Reading side-chain swaps in a nanobody against the Arp2/3 complex 34 kDa subunit

The chemical problem at this site is that greasy and charged groups sit close together. A helix and neighbouring strands present leucine, methionine and aromatic rings among several carboxylates, so a binder has to cover nonpolar surface without stranding polar groups. The target is the Arp2/3 complex 34 kDa subunit from Eutreptiella gymnastica, possibly just one domain of it, and the binder is a 125-residue nanobody.

Target sequence: MAVPENLIVNLTFNPPELSILGSIKQGTLDKLMEKLQAHLPQATSSSPGQKSVLEFTYSDSPPHWYAKLPSAYCNEELGQSQFMLIIIDALEHGSEVGGSDWKLKASDAHNHDDSKVTYKFFFVQKV

Starting nanobody: DVQLVESGGGLVQPGGSLRLSCAASGRTSGIILMGWFRQAPGKEREFVVAIFFDGRTVDAVSLEGRFTISRDNAKNTVYLQINSLRPEDTAVYYCASTKVYRRDGWDEEGFYDYWGQGTLVTVSS

Computed backbone of the complex, before any changes:
């Protein structure tokens, strides 16, 4: 029987930043990116003339995927909640696009000195 | 900061096979996609095949599955296996890579940040 893996998402506002620590598959990342990209115009305000194309980079100290959403602010609580729903939905239904289904098990929030809040979402792989 | 070096090109007979290699060196941490393009004389560079960070591969449909990419992570090397070679496969083959992931565009040159110098494959007349 395979051992379930863990995955952690950090979502920071503002400006929005997203970190993913864990073995996310390409199809799941694509679905997440598609839905987040579609959400940005409705949920954020941004500088005029800024083009907002969602991009991830990967780093290995520690291993994680990172995206900083372009100079945009998500000030509405419903808009922030939609970010969270998109993330949870994409991860919990990854099997639809060739990945794993990840089960949300816990969440936490950290206030920073600079008025940013980081929300942490802890997932366990459904095996 | 990433250097890509292709090898394995040469003269082959129609119907033959060839394996190209692309070795990545330098600051290779964070490479998330590696692929192959080719440029025949007088033509634009075209997408051949790529391999993503999780091992999935994509290829150009017009190549009828004759081109297969594989990866050896221990050597930071990808391979292009070319089977059933045809004269129209004569081209310079380029390896390309990127550290930036976007949802679309992996079959376009602009998607890739690092390029090798190319290796010539000639299918005999």
């Amino acid at each position: 029987m395979a051992v379930p893996e863990n995955l952690i998402v950090n979502l920071t506002f503002n400006p929005p930043e997203l970190s993913i620590l864990g073995s996310i598959k390409q199809g799941t990342l694509d679905k997440l990116m598609e839905k987040l990209q579609a959400h940005l115009p409705q949920a954020t305000s941004s500088s005029p003339g800024q083009k907002s194309v969602l991009e991830f980079t990967y780093s290995d100290s520690p291993p994680h995927w990172y995206a900083k959403l372009p100079s945009a602010y998500c000030n509405e609580e419903l808009g922030q909640s939609q970010f969270m729903l998109i993330i949870i939905d994409a991860l919990e239904h990854g099997s639809e696009v060739g990945g794993s289904d990840w089960k949300l098990k816990a969440s936490d929030a950290h206030n920073h000195d600079d008025s940013k809040v980081t929300y942490k979402f802890f997932f366990v792989q459904k095996v | 900061d990433v250097q890509l070096v292709e090898s394995g090109g040469g003269l082959v007979q129609p119907g033959g096979s060839l394996r190209l290699s692309c070795a990545a060196s330098g600051r290779t941490s964070g490479i998330i996609l590696m692929g192959w393009f080719r440029q025949a004389p007088g033509k634009e560079r075209e997408f051949v095949v790529a391999i993503f960070f999780d091992g999935r591969t994509v290829d150009a449909v017009s190549l009828e599955g004759r081109f297969t990419i594989s990866r050896d992570n221990a050597k930071n090397t990808v391979y292009l296996q070319i089977n059933s070679l045809r004269p129209e496969d004569t081209a310079v083959y380029y390896c390309a890579s990127t550290k930036v992931y976007r949802r679309d565009g992996w079959d376009e040159e602009g998607f890739y940040d690092y390029w090798g110098q190319g290796t010539l494959v000639t299918v005999s007349s």

Numbering runs sequentially along each chain, without an antibody scheme. Every structure and every statement about binding here comes from computation, and none from measurement.

In the starting model, CDR1 touches the target's Asp60 and Trp65, CDR2 gathers around the target's Gln26, and CDR3 spans the helix and the strand at the target's Phe56. Each design is made from, and compared with, the best one so far, which I call the template. Swaps are always in the binder.

Following the swap of arginine 102 to glutamate in CDR3, the complex shows severely impaired predicted binding. Arg102 lies against the target's Glu55 and forms a salt bridge with it, whereas the variant finds no reliable pose. The likely reason is that an attractive pair has become two carboxylates that repel each other.

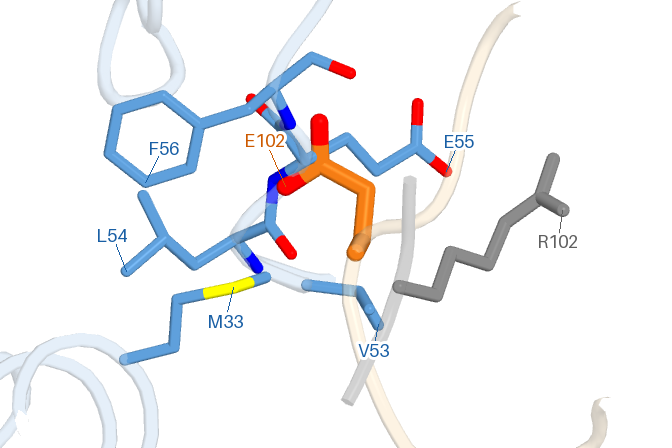
Arginine 102 to glutamate, laid onto the earlier pose near the target's Val53, Glu55 and Phe56, with the old side chain gray, the new one orange and target residues blue. Here and below, any dashes link polar atoms that lie close in one sampled model; the text counts only contacts that most of the models share.

Swapping serine 29 to asparagine (CDR1), arginine 56 to lysine (CDR2), and tyrosine 101 to leucine and arginine 102 to serine (CDR3) strongly disfavors binding in the prediction. No trustworthy pose emerges. In the template, Tyr101 packs against the target's Leu29, Met33 and Phe56 and hydrogen bonds to its Gln26 and Asp30. Leucine has neither the ring nor the hydroxyl, and serine cannot keep the salt bridge, so both are suspects.

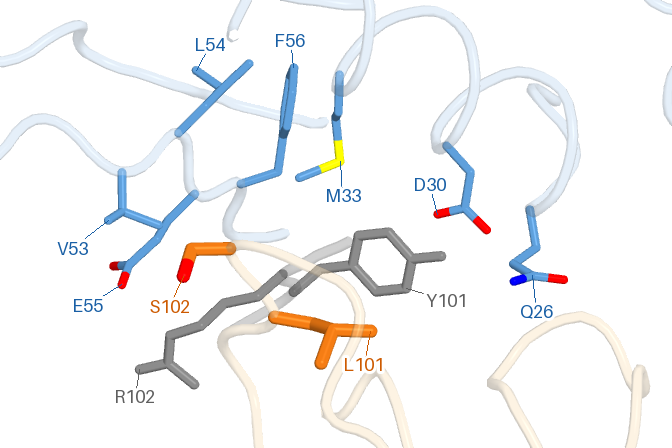
Tyrosine 101 to leucine and arginine 102 to serine, laid onto the earlier pose by the target's Gln26, Asp30, Met33 and Glu55.

With serine 29 to histidine, aspartate 54 to histidine (CDR2) and arginine 102 to valine included, the binder is expected to underperform the template by a wide margin. Its placement is uncertain. Ser29 had hydrogen bonded to the target's Asp60, and Asp54 to the backbone of the target's Gln26. Bulky imidazoles may suit neither spot, but losing Arg102 could be explanation enough.

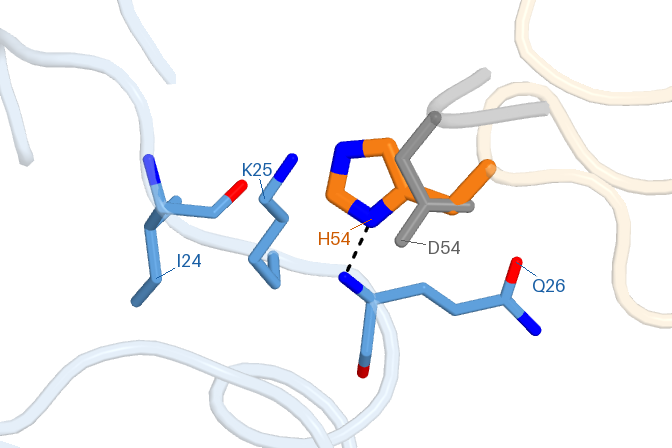
Aspartate 54 to histidine, beside the target's Ile24, Lys25 and Gln26.

Applied together, phenylalanine 52 to leucine and aspartate 54 to methionine in CDR2, plus valine 100 to glycine and tyrosine 101 to leucine in CDR3, are predicted to be very detrimental. The model cannot settle on a pose even with Arg102 intact. Phe52 had rested on the target's Gln26 and Val100 on its Glu55. Glycine removes packing and may loosen the loop just where the tyrosine is lost, though the blame cannot be divided.

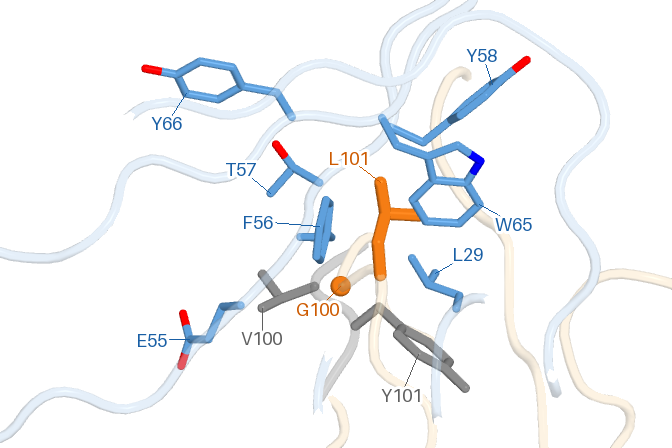
Tyrosine 101 to leucine and valine 100 to glycine, laid onto the earlier pose near the target's Leu29, Glu55, Phe56 and Trp65.

For arginine 103 to leucine in CDR3, the computed verdict is stabilizing for binding. The arginine packs against the target's Met33 and Glu34 without a salt bridge, and leucine covers both and adds the target's Asp30. A compact nonpolar group plausibly fits well beside methionine. The surroundings shift too: Arg56 pairs with the target's Asp30 and Arg102 reaches its Val53, while Phe53 leaves the target's Leu29 and Asp54 loses its hydrogen bond. This design becomes the template.

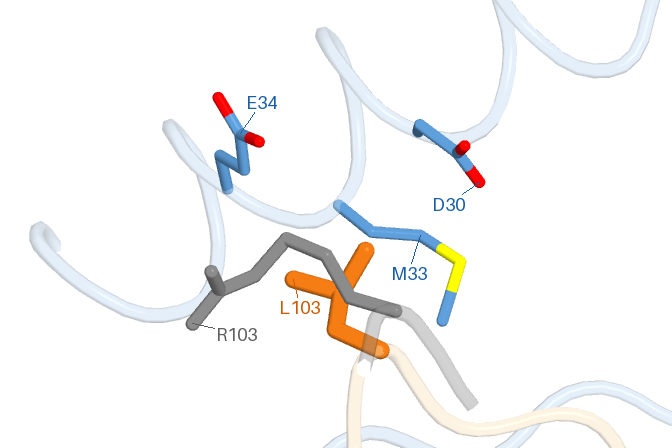
Arginine 103 to leucine, with the target's Asp30, Met33 and Glu34.

If the binder takes serine 29 to arginine, phenylalanine 52 to serine, arginine 56 to serine and leucine 103 to tyrosine, its complex is predicted to form less readily. Arg29 gains a salt bridge to the target's Asp60, both serines hydrogen bond to its Gln26, and Tyr103 touches the same residues as leucine. However, the Arg56 salt bridge goes, as does the packing of Phe52 and Tyr101 on the target's Gln26. The new polar contacts apparently do not cover those losses.

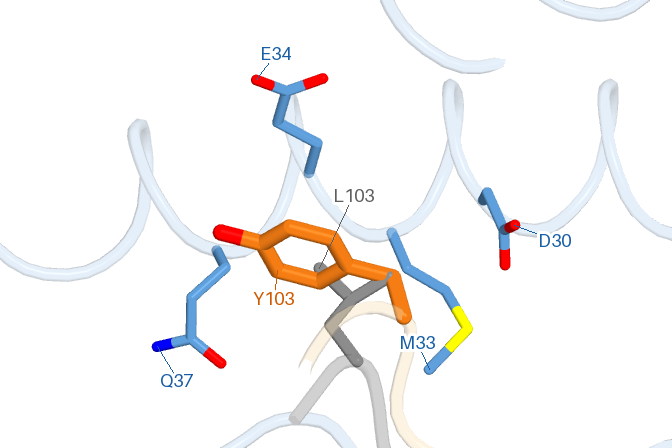
Leucine 103 to tyrosine, with the target's Asp30, Met33, Glu34 and Gln37.

After serine 29 to proline, phenylalanine 53 to alanine (CDR2) and leucine 103 to tyrosine, modelled binding is badly impaired. There is no dependable pose to inspect. Phe53 had packed against the target's Gln26 and Trp65, which a methyl group probably cannot span. Proline also removes the serine hydroxyl and restricts the CDR1 backbone, so it may contribute.

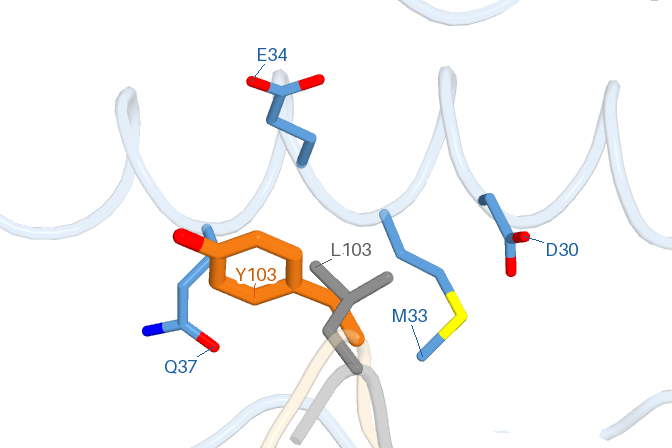
Leucine 103 to tyrosine, near the target's helix residues Asp30, Met33, Glu34 and Gln37.

Swapping phenylalanine 53 to tryptophan, arginine 56 to lysine and lysine 99 to asparagine (CDR3) favors binding in the model. Trp53 keeps the phenylalanine's contacts, extends to the target's Lys25 and Leu29, and hydrogen bonds to the backbone of its Ile24. An indole offers both a broader face and an NH donor, making it the likeliest contributor, although it is not isolated here. Lys56 trades the salt bridge for a hydrogen bond to the target's Gln26, and position 99 only grazes the strand before and after. Ile32 gains packing on the target's Thr57 and Tyr58, while Tyr101 loses some. All three swaps enter the template.

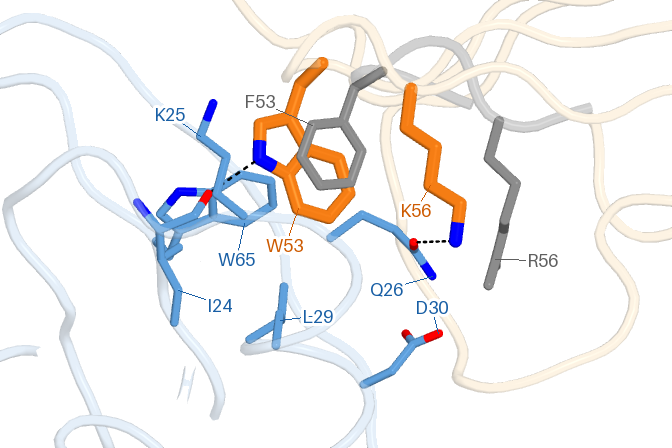
Phenylalanine 53 to tryptophan and arginine 56 to lysine, among the target's Ile24, Lys25, Gln26, Leu29, Asp30 and Trp65.

As long as it carries serine 29 to lysine, glycine 30 to serine and methionine 34 to threonine in CDR1, with tryptophan 106 to leucine in CDR3, the binder is predicted to outbind the template. The swapped residues explain little directly. Position 29 leans on the target's Asp60 before and after, Ser30 is marginal, and positions 34 and 106 have no lasting contact. However, Asn99 now hydrogen bonds to the backbone of the target's Tyr58, including main chain to main chain, while Tyr101 loses its bond to the target's Gln26. The loops may be settling differently against the strand. This is the new template.

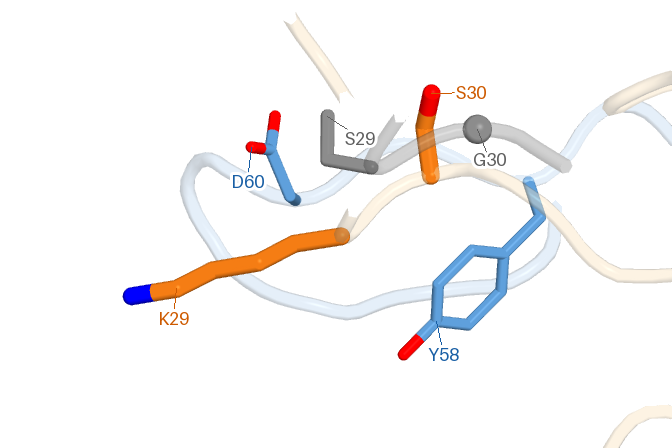
Serine 29 to lysine and glycine 30 to serine, beside the target's Tyr58 and Asp60.

Applied to this binder, phenylalanine 52 to asparagine, lysine 56 to serine and leucine 103 to arginine are predicted to be about neutral. Asn52 still packs on the target's Gln26, and position 56, now only brushing that residue, stays marginal. Arg103 keeps the leucine's packing and this time adds a salt bridge and a backbone hydrogen bond to the target's Asp30. Leucine's earlier advantage may therefore depend on context, or the swaps may offset each other. The template stays.

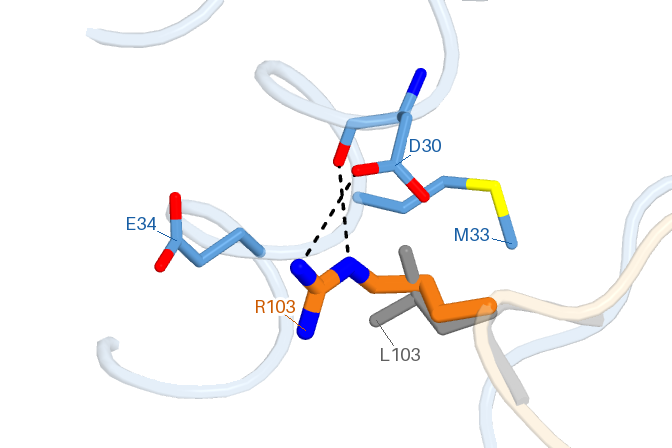
Leucine 103 to arginine, with the target's Asp30, Met33 and Glu34.

For phenylalanine 52 to tyrosine, aspartate 54 to threonine and lysine 56 to serine, the predicted verdict is destabilizing. Tyr52 hardly reaches the target's Gln26. Thr54 hydrogen bonds to that residue but gives up the aspartate's backbone bond and its contact with the target's Lys25. Trp53, though unchanged, loses the target's Ile24, Lys25 and Leu29, which suggests that its neighbours help seat it.

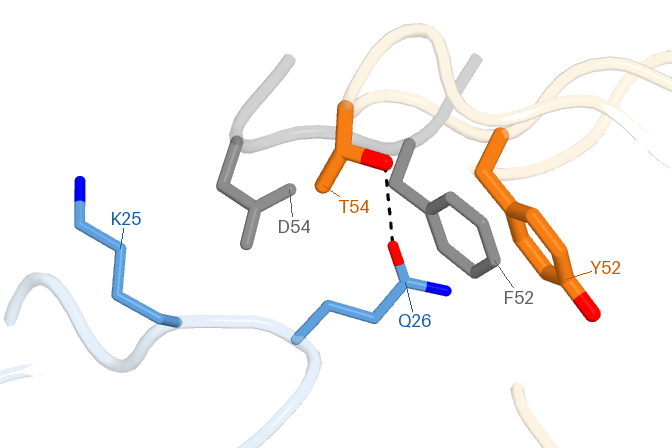
Aspartate 54 to threonine and phenylalanine 52 to tyrosine, by the target's Lys25 and Gln26.

If the binder undergoes serine 30 to glycine, tryptophan 53 to isoleucine and arginine 102 to valine, the modelled complex forms far less readily. Position 30 remains peripheral, but Ile53 has no stable contact and Asp54 lets go of the target's Lys25 and Gln26. Val102 packs on the target's Val53 and Glu55 with no charge to pair. The design thus probably weakens CDR2 and CDR3 at once.

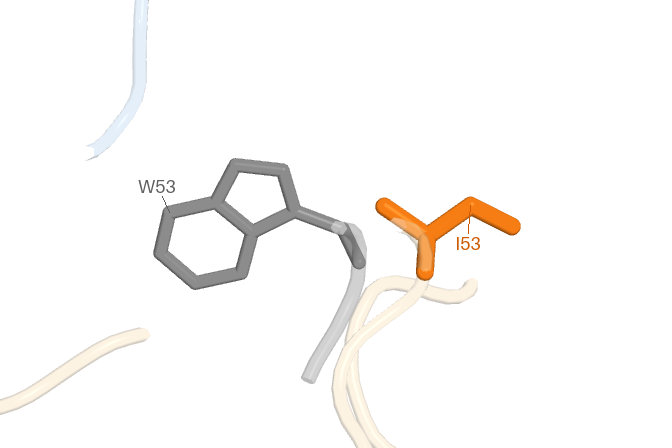
Tryptophan 53 to isoleucine, with the old binder laid onto the new pose and no target residue near enough to draw.

Following tryptophan 53 to leucine alone, predicted binding is sharply impaired. Leucine touches the target's Tyr58 and Trp65 but abandons its Ile24, Lys25, Gln26 and Leu29, and Tyr101 also slips off the target's Leu29. Being hydrophobic seems insufficient here without the reach and flat face of a ring.

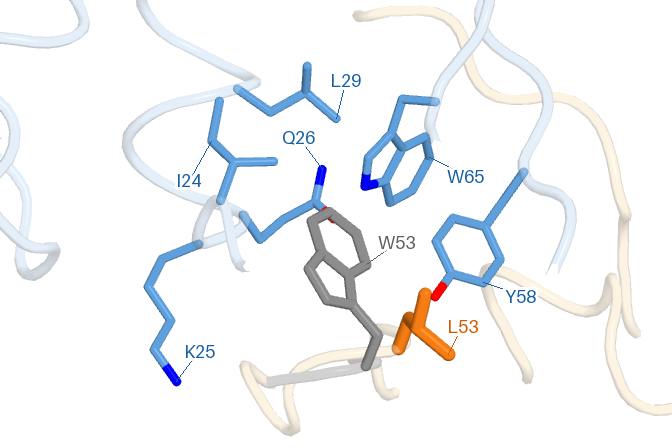
Tryptophan 53 to leucine, among the target's Ile24, Lys25, Gln26, Leu29, Tyr58 and Trp65.

Swapping glycine 55 to aspartate in CDR2 has an essentially neutral influence on computed binding. Neither residue holds a contact with the target, so the added charge presumably stays in solvent. The swap is not kept.

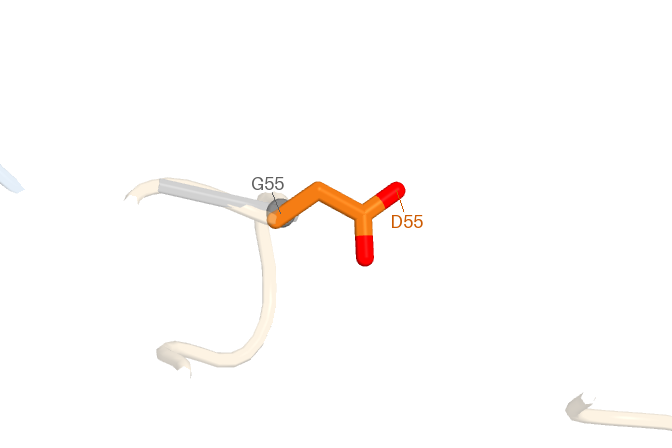
Glycine 55 to aspartate, with no target residue close enough to show.

With glutamate 108 to glycine in CDR3, the binder is expected to track the template closely. This position is off the interface in both forms, and its side chain appears dispensable. The template keeps its glutamate.

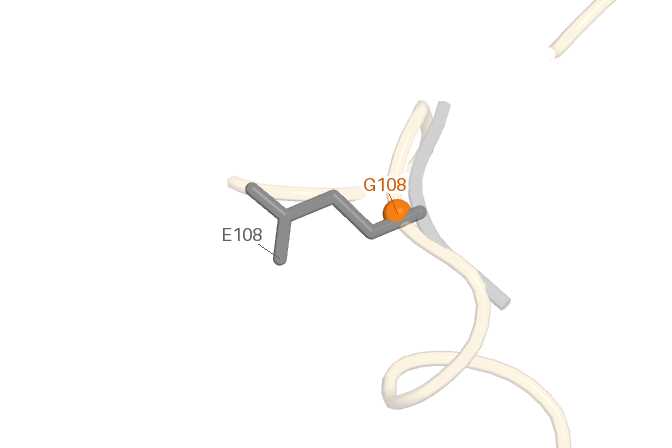
Glutamate 108 to glycine, with no target residue within drawing range.

Applied by itself, tryptophan 53 to asparagine is predicted to be highly detrimental. Asn53 retains none of the indole's contacts, and Asp54 loses the target's Lys25. An amide can donate a hydrogen bond too, but it is probably too short and polar to bridge this patch.

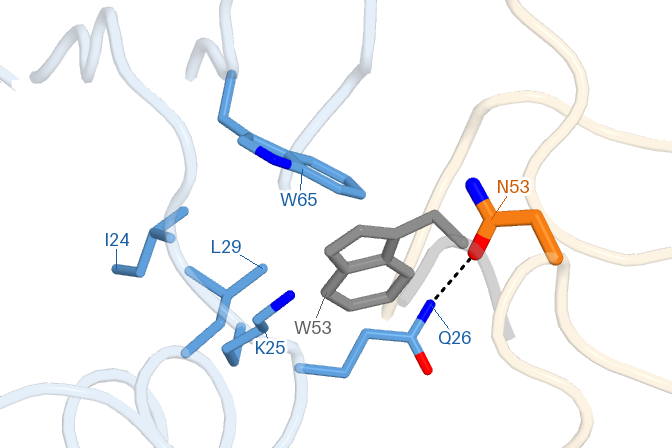
Tryptophan 53 to asparagine, near the target's Ile24, Lys25, Gln26, Leu29 and Trp65.

For lysine 56 to leucine, the modelled verdict is roughly neutral. Leucine packs on the target's Gln26, which lysine only skims, yet the extra contact brings no clear gain. This looks like a tolerant rim position, and the template is unchanged.

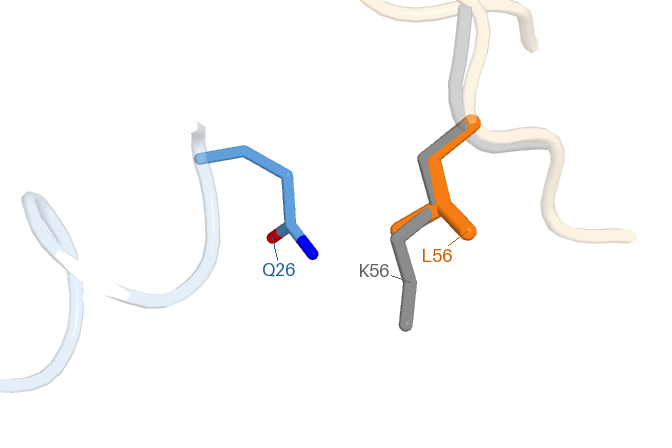
Lysine 56 to leucine, beside the target's Gln26.

If the binder takes serine 30 to asparagine, phenylalanine 52 to threonine and leucine 103 to tyrosine, the complex is expected to form less readily. Asn30 gains a hydrogen bond to the backbone of the target's Asp60, and Thr52 gains one to its Gln26. Meanwhile Tyr103 loses the leucine's contact with the target's Asp30, and Trp53 loses the target's Lys25. Again, added hydrogen bonds do not seem to repay disturbed packing.

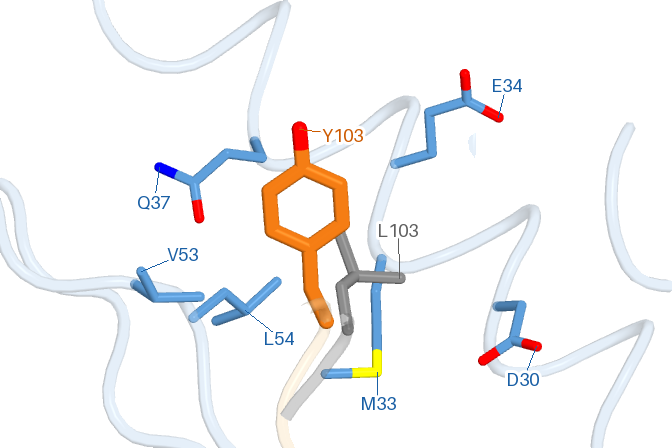
Leucine 103 to tyrosine, with the target's Asp30, Met33, Glu34, Gln37, Val53 and Leu54.

The best design overall is the template carrying Lys29, Ser30, Thr34, Trp53, Lys56, Asn99, Leu103 and Leu106. It is predicted to bind far better than the start, with a confidently modelled interface.

Final nanobody: DVQLVESGGGLVQPGGSLRLSCAASGRTKSIILTGWFRQAPGKEREFVVAIFWDGKTVDAVSLEGRFTISRDNAKNTVYLQINSLRPEDTAVYYCASTNVYRLDGLDEEGFYDYWGQGTLVTVSS

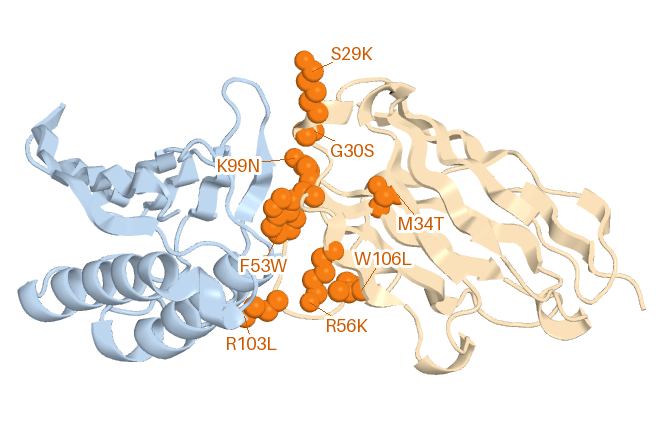
The whole final complex, with the target pale blue, the binder pale orange and side chains that differ from the start as orange spheres.

The predictions favor a large aromatic at binder position 53, preferably tryptophan, spanning the target's Lys25, Leu29 and Trp65 and bonding to the backbone of its Ile24. They favor Arg102 opposite the target's Glu55. They also support keeping Tyr101 on the target's helix, with its main chain bonded to the target's Phe56, although it is never swapped alone. Leucine suits position 103 over the target's Met33, and arginine can serve in some settings.

Around that core, the best model has Phe52 and Asp54 on the target's Gln26, Asn99 along the backbone of its Tyr58, Arg27 in a salt bridge with its Asp60, and Lys29 resting on that same aspartate. Positions 55, 56 and 108 tolerate the single swaps tried. The predictions argue against a non-aromatic residue at 53, against reversing or removing the charge at 102, and against neighbouring swaps that unseat Trp53. Leucine at 101 and tyrosine at 103 also deserve caution, since both appear only in combinations predicted to bind worse.